# Designing a minibinder against bacterial catalase

The target is a bacterial catalase: MNSVSRENAVKHFRTVTRHRHEVMKNCFRAGIPLQGLTHDLSKFSIEEFSYGVKYFQGTRSPHEGERDEYGFSYAWMHHKGRNKHHFEYWTDYDPVTRLMSPVKMPLKYVKEMFCDRVAASKIYMKDNYNNGSALAYFMKGKKTRMIHPETSALLEKLLVMLKNKGERKTFAYIRKLRHY

The starting minibinder is: MSLATQREIARRYLRYMKRFLRRILRFLRRLASSGGSNSSFLKLLIEAFEETIEDLDDIEEEEDEYE

The predicted pose of the binder on its target:
């Protein structure tokens, strides 16, 4: 491994690890600490880590580098197929409509998805982060996501609560939430 | 599994991982102090471990506050 590749491996490791630990903090506050401990461990698999190093840019996701080259990201396909906190995992053939269709996510994974999105926003926005940042990003892609309507509505409700009431009240609500 | 049990498992993980990372960090610092052509790479690696340990300290402190 040459000097640039070794440095990119360390930088990618730092990026993944910072993200995981920010999610872990959120998960502990949300009342899902074991999900926090295991969040995104697949990013250290050979199938995902190697692409993350190869396409490391520091300024955007390595998945985007893969998409520029191949038209799709294998690492992302591997990731979403192993991580139930991504709504893309929750899709299946609907025999009534005869289409691939979204399935309602189990609540514990909606909680983890919320934690993940908030953490990602904090890391991406840095000093520009505010409690509305994750909602703003969610709204940009709202019309195009293959996500179950009830799951989308809950995620949006939590992100709106974060913006309007702050983290403490939002995580307290999440800890008490039992069904949706 | 109860939330109390899940939190205890998480606390044990944080303590174990910090001890493990501190051992590795001490080894890396000894390598860096003996010099050599890898000092730039070793510096990056040391910083990564230092940041990781700091993150785990912060998480552990927040978890203890919920007791």
């Amino acid at each position: 491994m040459n000097s640039v590749s070794r440095e990119n491996a360390v930088k990618h490791f730092r990026t993944v690890t910072r993200h995981r630990h920010e999610v872990m903090k959120n998960c502990f506050r949300a009342g899902i600490p074991l999900q926090g401990l295991t969040h995104d461990l697949s990013k250290f698999s050979i199938e995902e880590f190697s692409y993350g190093v190869k396409y490391f840019q520091g300024t955007r996701s390595p998945h985007e580098g893969e998409r520029d080259e191949y038209g799709f990201s294998y690492a992302w396909m591997h990731h979403k197929g192993r991580n139930k906190h991504h709504f893309e995992y929750w899709t299946d053939y609907d025999p009534v409509t005869r289409l691939m269709s979204p399935v309602k996510m189990p609540l514990k994974y909606v909680k983890e998805m919320f934690c993940d999105r908030v953490a990602a926003s904090k890391i991406y926005m840095k000093d520009n982060y505010n409690n509305g940042s994750a909602l703003a990003y969610f709204m940009k892609g709202k019309k195009t996501r293959m996500i179950h309507p009830e799951t989308s509505a809950l995620l949006e409700k939590l992100l709106v609560m974060l913006k309007n009431k702050g983290e403490r009240k939002t995580f307290a609500y999440i800890r008490k939430l039992r069904h949706y | 599994m109860s939330l109390a049990t899940q939190r205890e498992i998480a606390r044990r993980y944080l303590r174990y991982m910090k001890r493990f990372l501190r051992r590795i960090l001490r080894f890396l610092r000894r390598l860096a102090s003996s010099g050599g052509s890898n000092s730039s790479f070793l510096k990056l690696l040391i910083e990564a471990f230092e940041e990781t340990i700091e993150d785990l300290d912060d998480i552990e402190e927040e978890e203890d506050e919920y007791e």

All structures and binding effects here are computed, not measured.

## The surface around target F28 and P33

The first design makes the change Q6E, where the binder's Q6 rests against target P33 and L34. Predicted binding is reduced. E6 keeps L34 but loses P33, and a charge probably suits this nonpolar patch less than a neutral amide does.

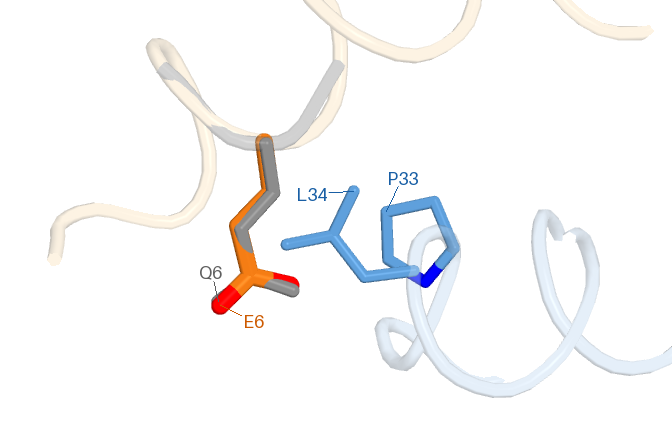
Q6E beside target P33 and L34, with the old side chain gray, the new one orange and target residues blue. Only one of the repeated predictions is pictured each time, with dashes for its possible hydrogen bonds; the discussion ignores those that don't recur across predictions.

Next comes R7F/F49Y/I59L. Binder R7 grazes target P33 and R175, F49 has no lasting contact, and I59 lies against target H21, M24, K25 and F28. The combination is predicted to be deleterious. F7 reaches F28 and P33, L59 keeps the same partners, and Y49 stays off the target, so the contacts do not explain the loss.

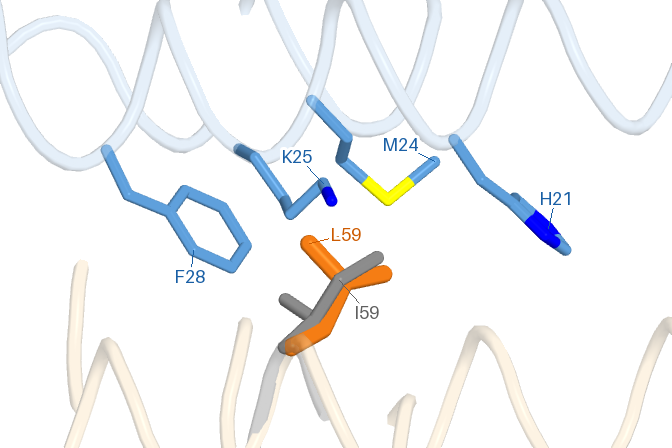
I59L among target H21, M24, K25 and F28.

## The binder's loop and both helices

N38Q lengthens a loop residue that has no regular contact with the target. Predicted binding is unchanged. Q38 also finds no partner, and the starting design remains the incumbent.

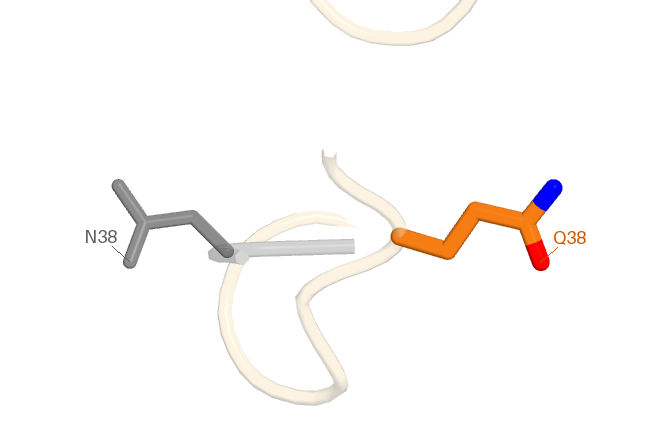
N38Q, with the old binder overlaid on the new pose and no target residue near enough to draw.

In Q6F/A10F/F41E/L44W, binder Q6 starts beside target P33 and L34, A10 beside F28 and L37, F41 beside R6 and V10, and L44 beside E7. This design is far less likely to bind, by the model, which cannot place it reliably. Three bulkier side chains may crowd the interface while a charge replaces a hydrophobic contact.

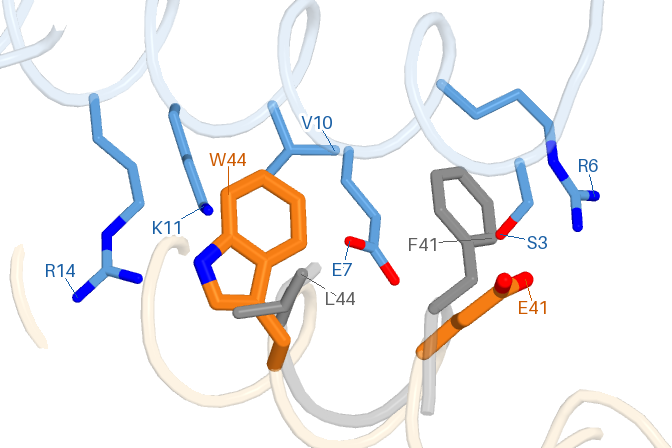
L44W and F41E on the incumbent's pose, near target S3, R6, E7, V10, K11 and R14.

A10L/L45V/Y66R alters the alanine facing target F28 and L37, a leucine brushing target V10, and a tyrosine against target R29. The result is a large predicted loss, again without a dependable binding mode. Leucine may not fit at position 10, and R66 could repel R29, but neither change is tested alone.

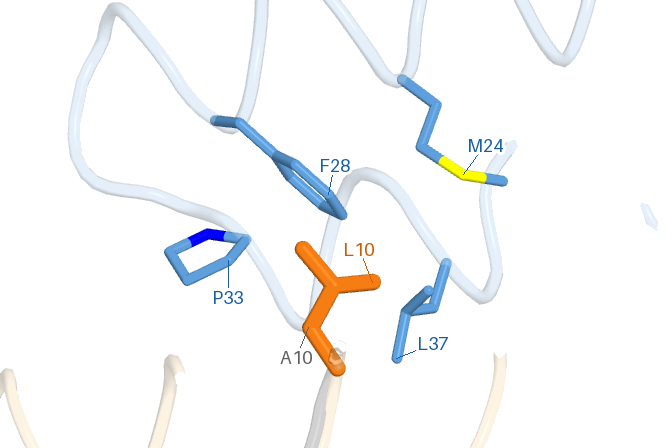
A10L on the incumbent's pose, near target M24, F28, P33 and L37.

## The stretch from target R14 to P33

L3M/I59V/E63A changes binder L3, which touches target G31 and P33; I59, which meets H21, M24, K25 and F28; and E63, which adjoins F28. Predicted binding is improved, and this design becomes the incumbent. M3 keeps only G31, while V59 and A63 retain their partners. Binder L14 gains target F28 and L37, and binder E51 leans on target R14 as E47 loses its salt bridge there. Less bulk and charge beside F28 may let the helices settle better, though the credit cannot be divided.

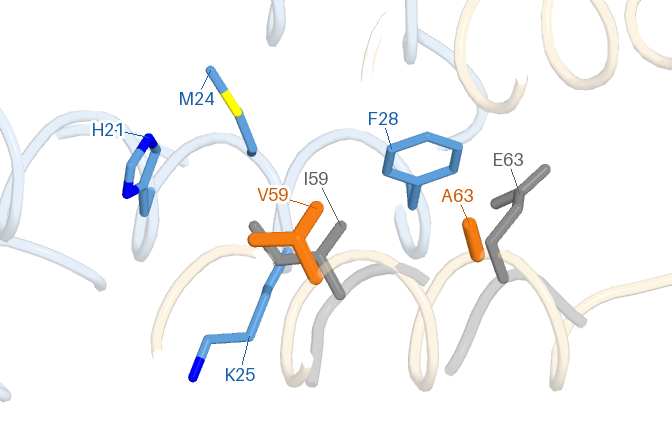
I59V and E63A beside target H21, M24, K25 and F28.

D55S replaces an aspartate that, in the incumbent, forms a salt bridge with target R14 and lies against target H21, hydrogen bonding to it. The change is expected to enhance affinity and is carried forward. S55 gives up the salt bridge but preserves both interactions with H21. Binder E51 shifts its side-chain packing from R14 to R18, and binder L44 leaves target V10. A small hydroxyl plausibly satisfies the histidine without the cost of partly burying a charge.

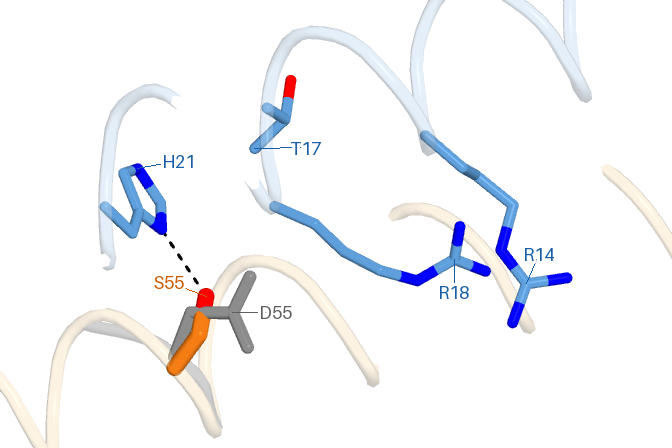
D55S among target R14, T17, R18 and H21.

The next design is A10Q/L14Q/L45A/E62M. Binder A10 and L14 both cover target F28 and L37, L45 skims V10, and E62 lies along K25 and R29, forming a salt bridge with the latter. Predicted binding is sharply reduced. Q10 holds only F28, Q14 merely grazes M24, A45 still skims V10, and M62 keeps its neighbors without the salt bridge. New contacts from binder M1, M3 and S40 apparently cannot offset a more polar patch and a lost charge pair.

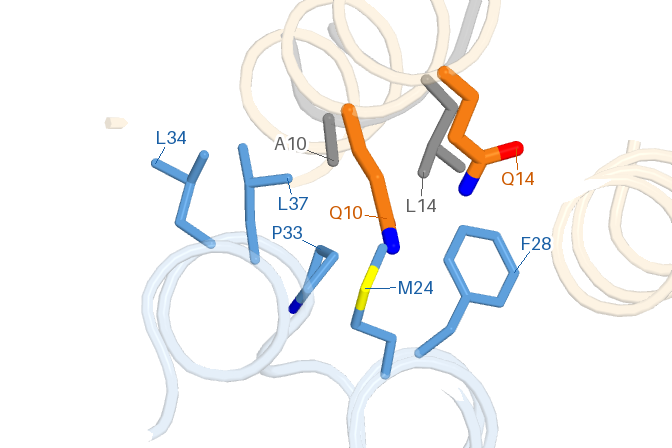
A10Q and L14Q near target M24, F28, P33, L34 and L37.

## The edges of the interface

N38D makes an acid of the loop asparagine, which now lightly touches target R6. It is predicted to be neutral and is not retained. D38 does form a salt bridge with R6, but an exposed pair on a loop probably gains little over contact with water.

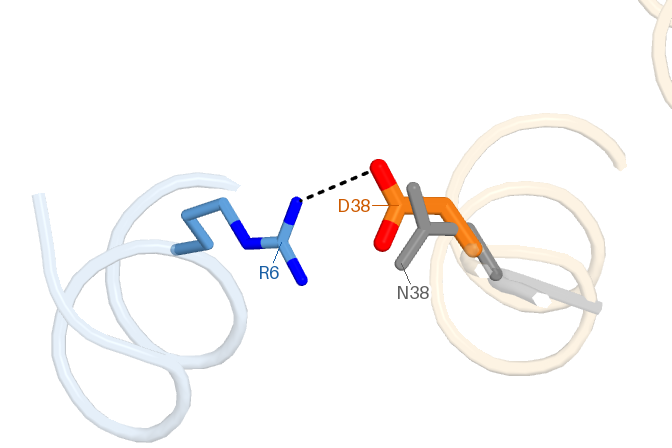
N38D beside target R6.

Consider R7F/S40R/V59L/Y66Q. In the incumbent, R7 touches target F28, S40 has no stable partner, V59 meets H21, M24, K25 and F28, and Y66 lies against R29 and R175. The model gives a predicted gain, making this the new incumbent.

F7 spans F28 and P33, and L59 keeps the valine's partners. R40 forms a salt bridge with target E7, despite the like charge of target K11 nearby, while Q66 touches F28 and hydrogen bonds to R175. Binder E62 also reaches F28, though binder L14 loses L37. Fuller coverage of F28 and the new polar pairs may both help. F7 and L59 also appeared in the second design's predicted loss, so their value may depend on the surrounding sequence.

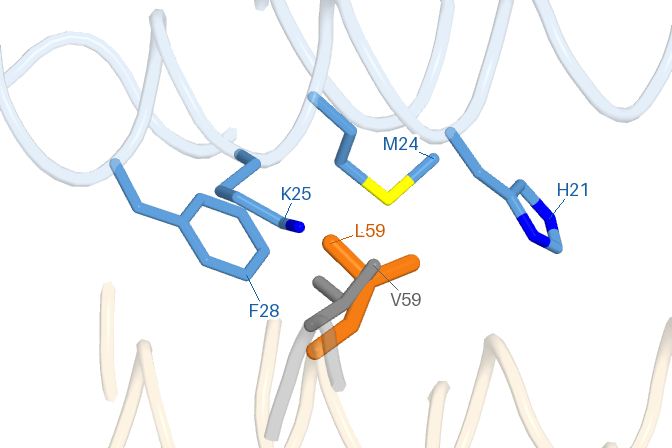
V59L among target H21, M24, K25 and F28.

## The binder's two helical faces

E47F replaces a glutamate that has regained its salt bridge with target R14. Expected affinity stays about level, and the incumbent stands. F47 lies against R14, while binder E51 loses its packing with target R18. An aromatic ring against arginine may roughly compensate for the charge pair.

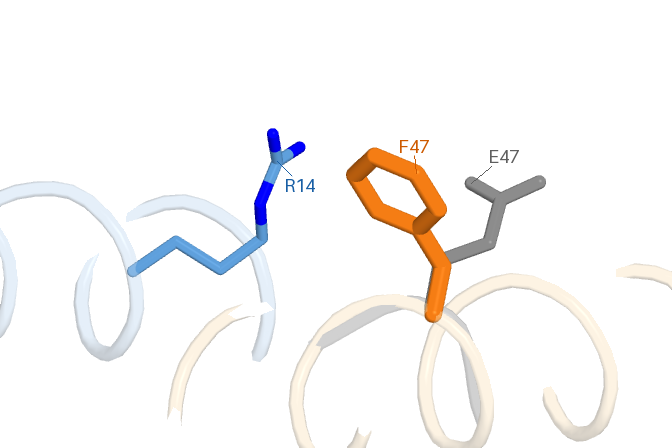
E47F beside target R14.

In T52D/L59I/E62D, binder T52 starts in light contact with target F13, T17 and H21. L59 occupies the H21, M24, K25 and F28 site, and E62 touches K25, F28 and R29, with a salt bridge to R29. The design is less likely to bind, by the model. D52 rests against H21 and I59 keeps the same partners, but D62 only brushes K25, and binder Q66 leaves F28. Aspartate may be too short to reach R29, although the other changes could contribute.

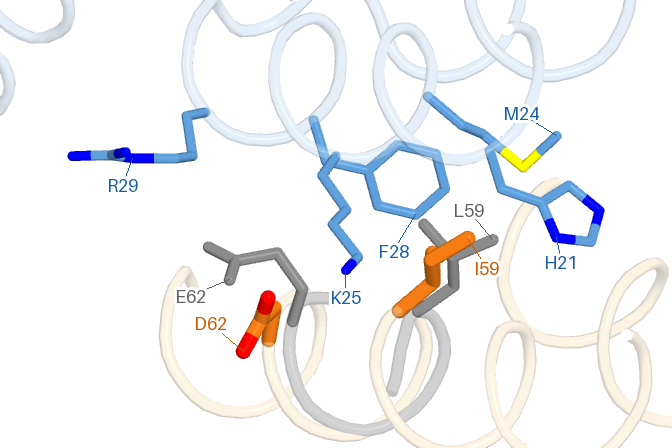
L59I and E62D near target H21, M24, K25, F28 and R29.

I9T/A10E/R40D/L44P alters binder I9 beside target L34, A10 beside F28 and L37, and R40 and L44 beside E7, R40 through a salt bridge. These changes are expected to reduce affinity greatly, and no trustworthy complex emerges. Likely causes include a charge in the hydrophobic patch, an acid facing E7, and a proline disrupting the second helix.

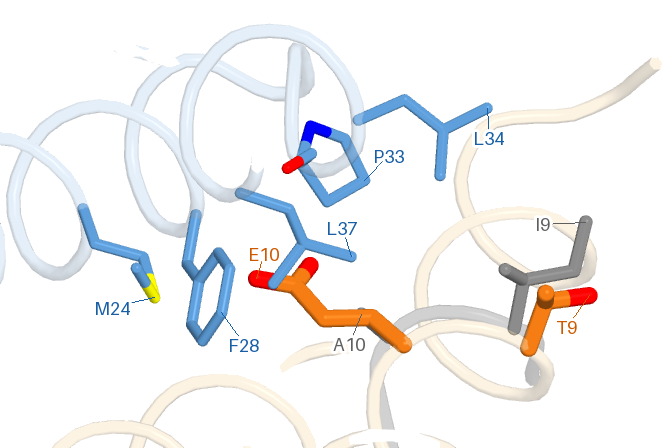
A10E and I9T on the incumbent's pose, near target M24, F28, P33, L34 and L37.

With M3Y/A10Y/E47K/E51V, the old contacts are binder M3 with target G31, A10 with F28 and L37, and salt bridges from E47 to R14 and from E51 to R14 and R18. The set is predicted to be strongly deleterious, and its position on the target is uncertain. Tyrosine may be too large at position 10, and the target arginines lose these acidic partners while gaining a lysine neighbor.

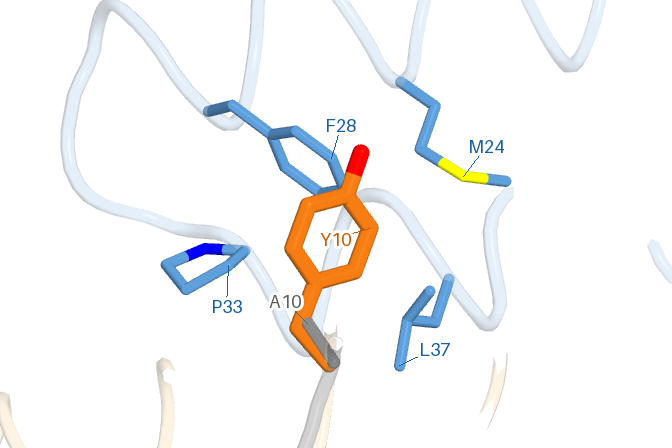
A10Y on the incumbent's pose, near target M24, F28, P33 and L37.

F7L/E47L/L56I/E62D changes binder F7 on target F28 and P33, L56 on H21, and the glutamates paired with R14 and R29. Predicted binding falls steeply. L7 keeps both partners, but L47 disengages, I56 only grazes H21, and D62 only grazes K25. Binder Q66 also loses its hydrogen bond to target R175. Several weakened contacts probably add up.

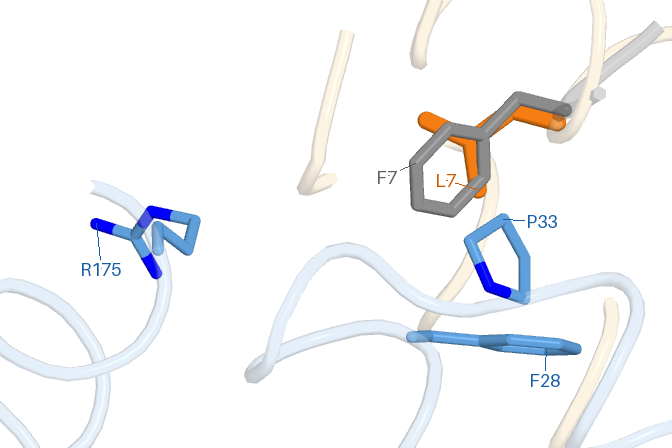
F7L near target F28, P33 and R175.

## What this target wants

The best design carries L3M/R7F/S40R/D55S/I59L/E63A/Y66Q. It has a confidently modelled interface and is predicted to bind far better than the start.

Its sequence is: MSMATQFEIARRYLRYMKRFLRRILRFLRRLASSGGSNSRFLKLLIEAFEETIESLDDLEEEADEQE

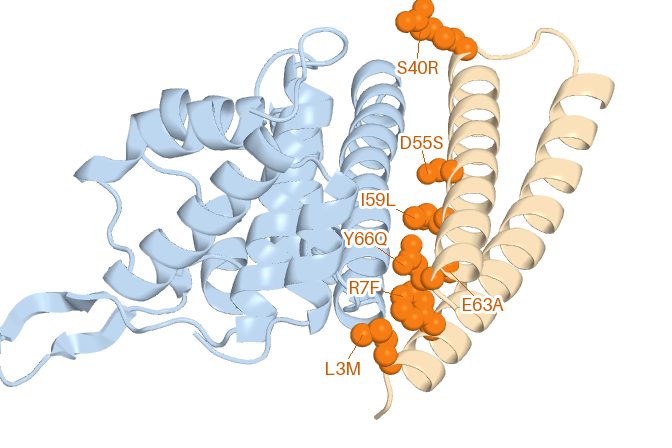
The final complex, with the target pale blue, the binder pale orange and side chains that differ from the start as orange spheres.

The predictions favor hydrophobic coverage of target F28, P33, L34 and L37, supplied by binder F7, I9, A10, Y13, L14, L59 and A63, with neutral Q6 alongside. Alanine appears to suit position 10: every design with a larger residue there shows a large predicted loss, though always with other changes present.

Beside target H21, the model favors a small, neutral hydrogen-bonding side chain at binder position 55. S55 is the only predicted gain traced to a single change. The best design also pairs binder E51 with target R14 and R18, E62 with R29, R40 with E7, and Q66 with R175. Position 47 accepts glutamate or phenylalanine, and the loop changes at 38 matter little.

The predictions argue against a negative charge at binder position 6. Less directly, they discourage bulk at 10, polarity at 14, proline within a helix, and shortening or removing the acid at 62.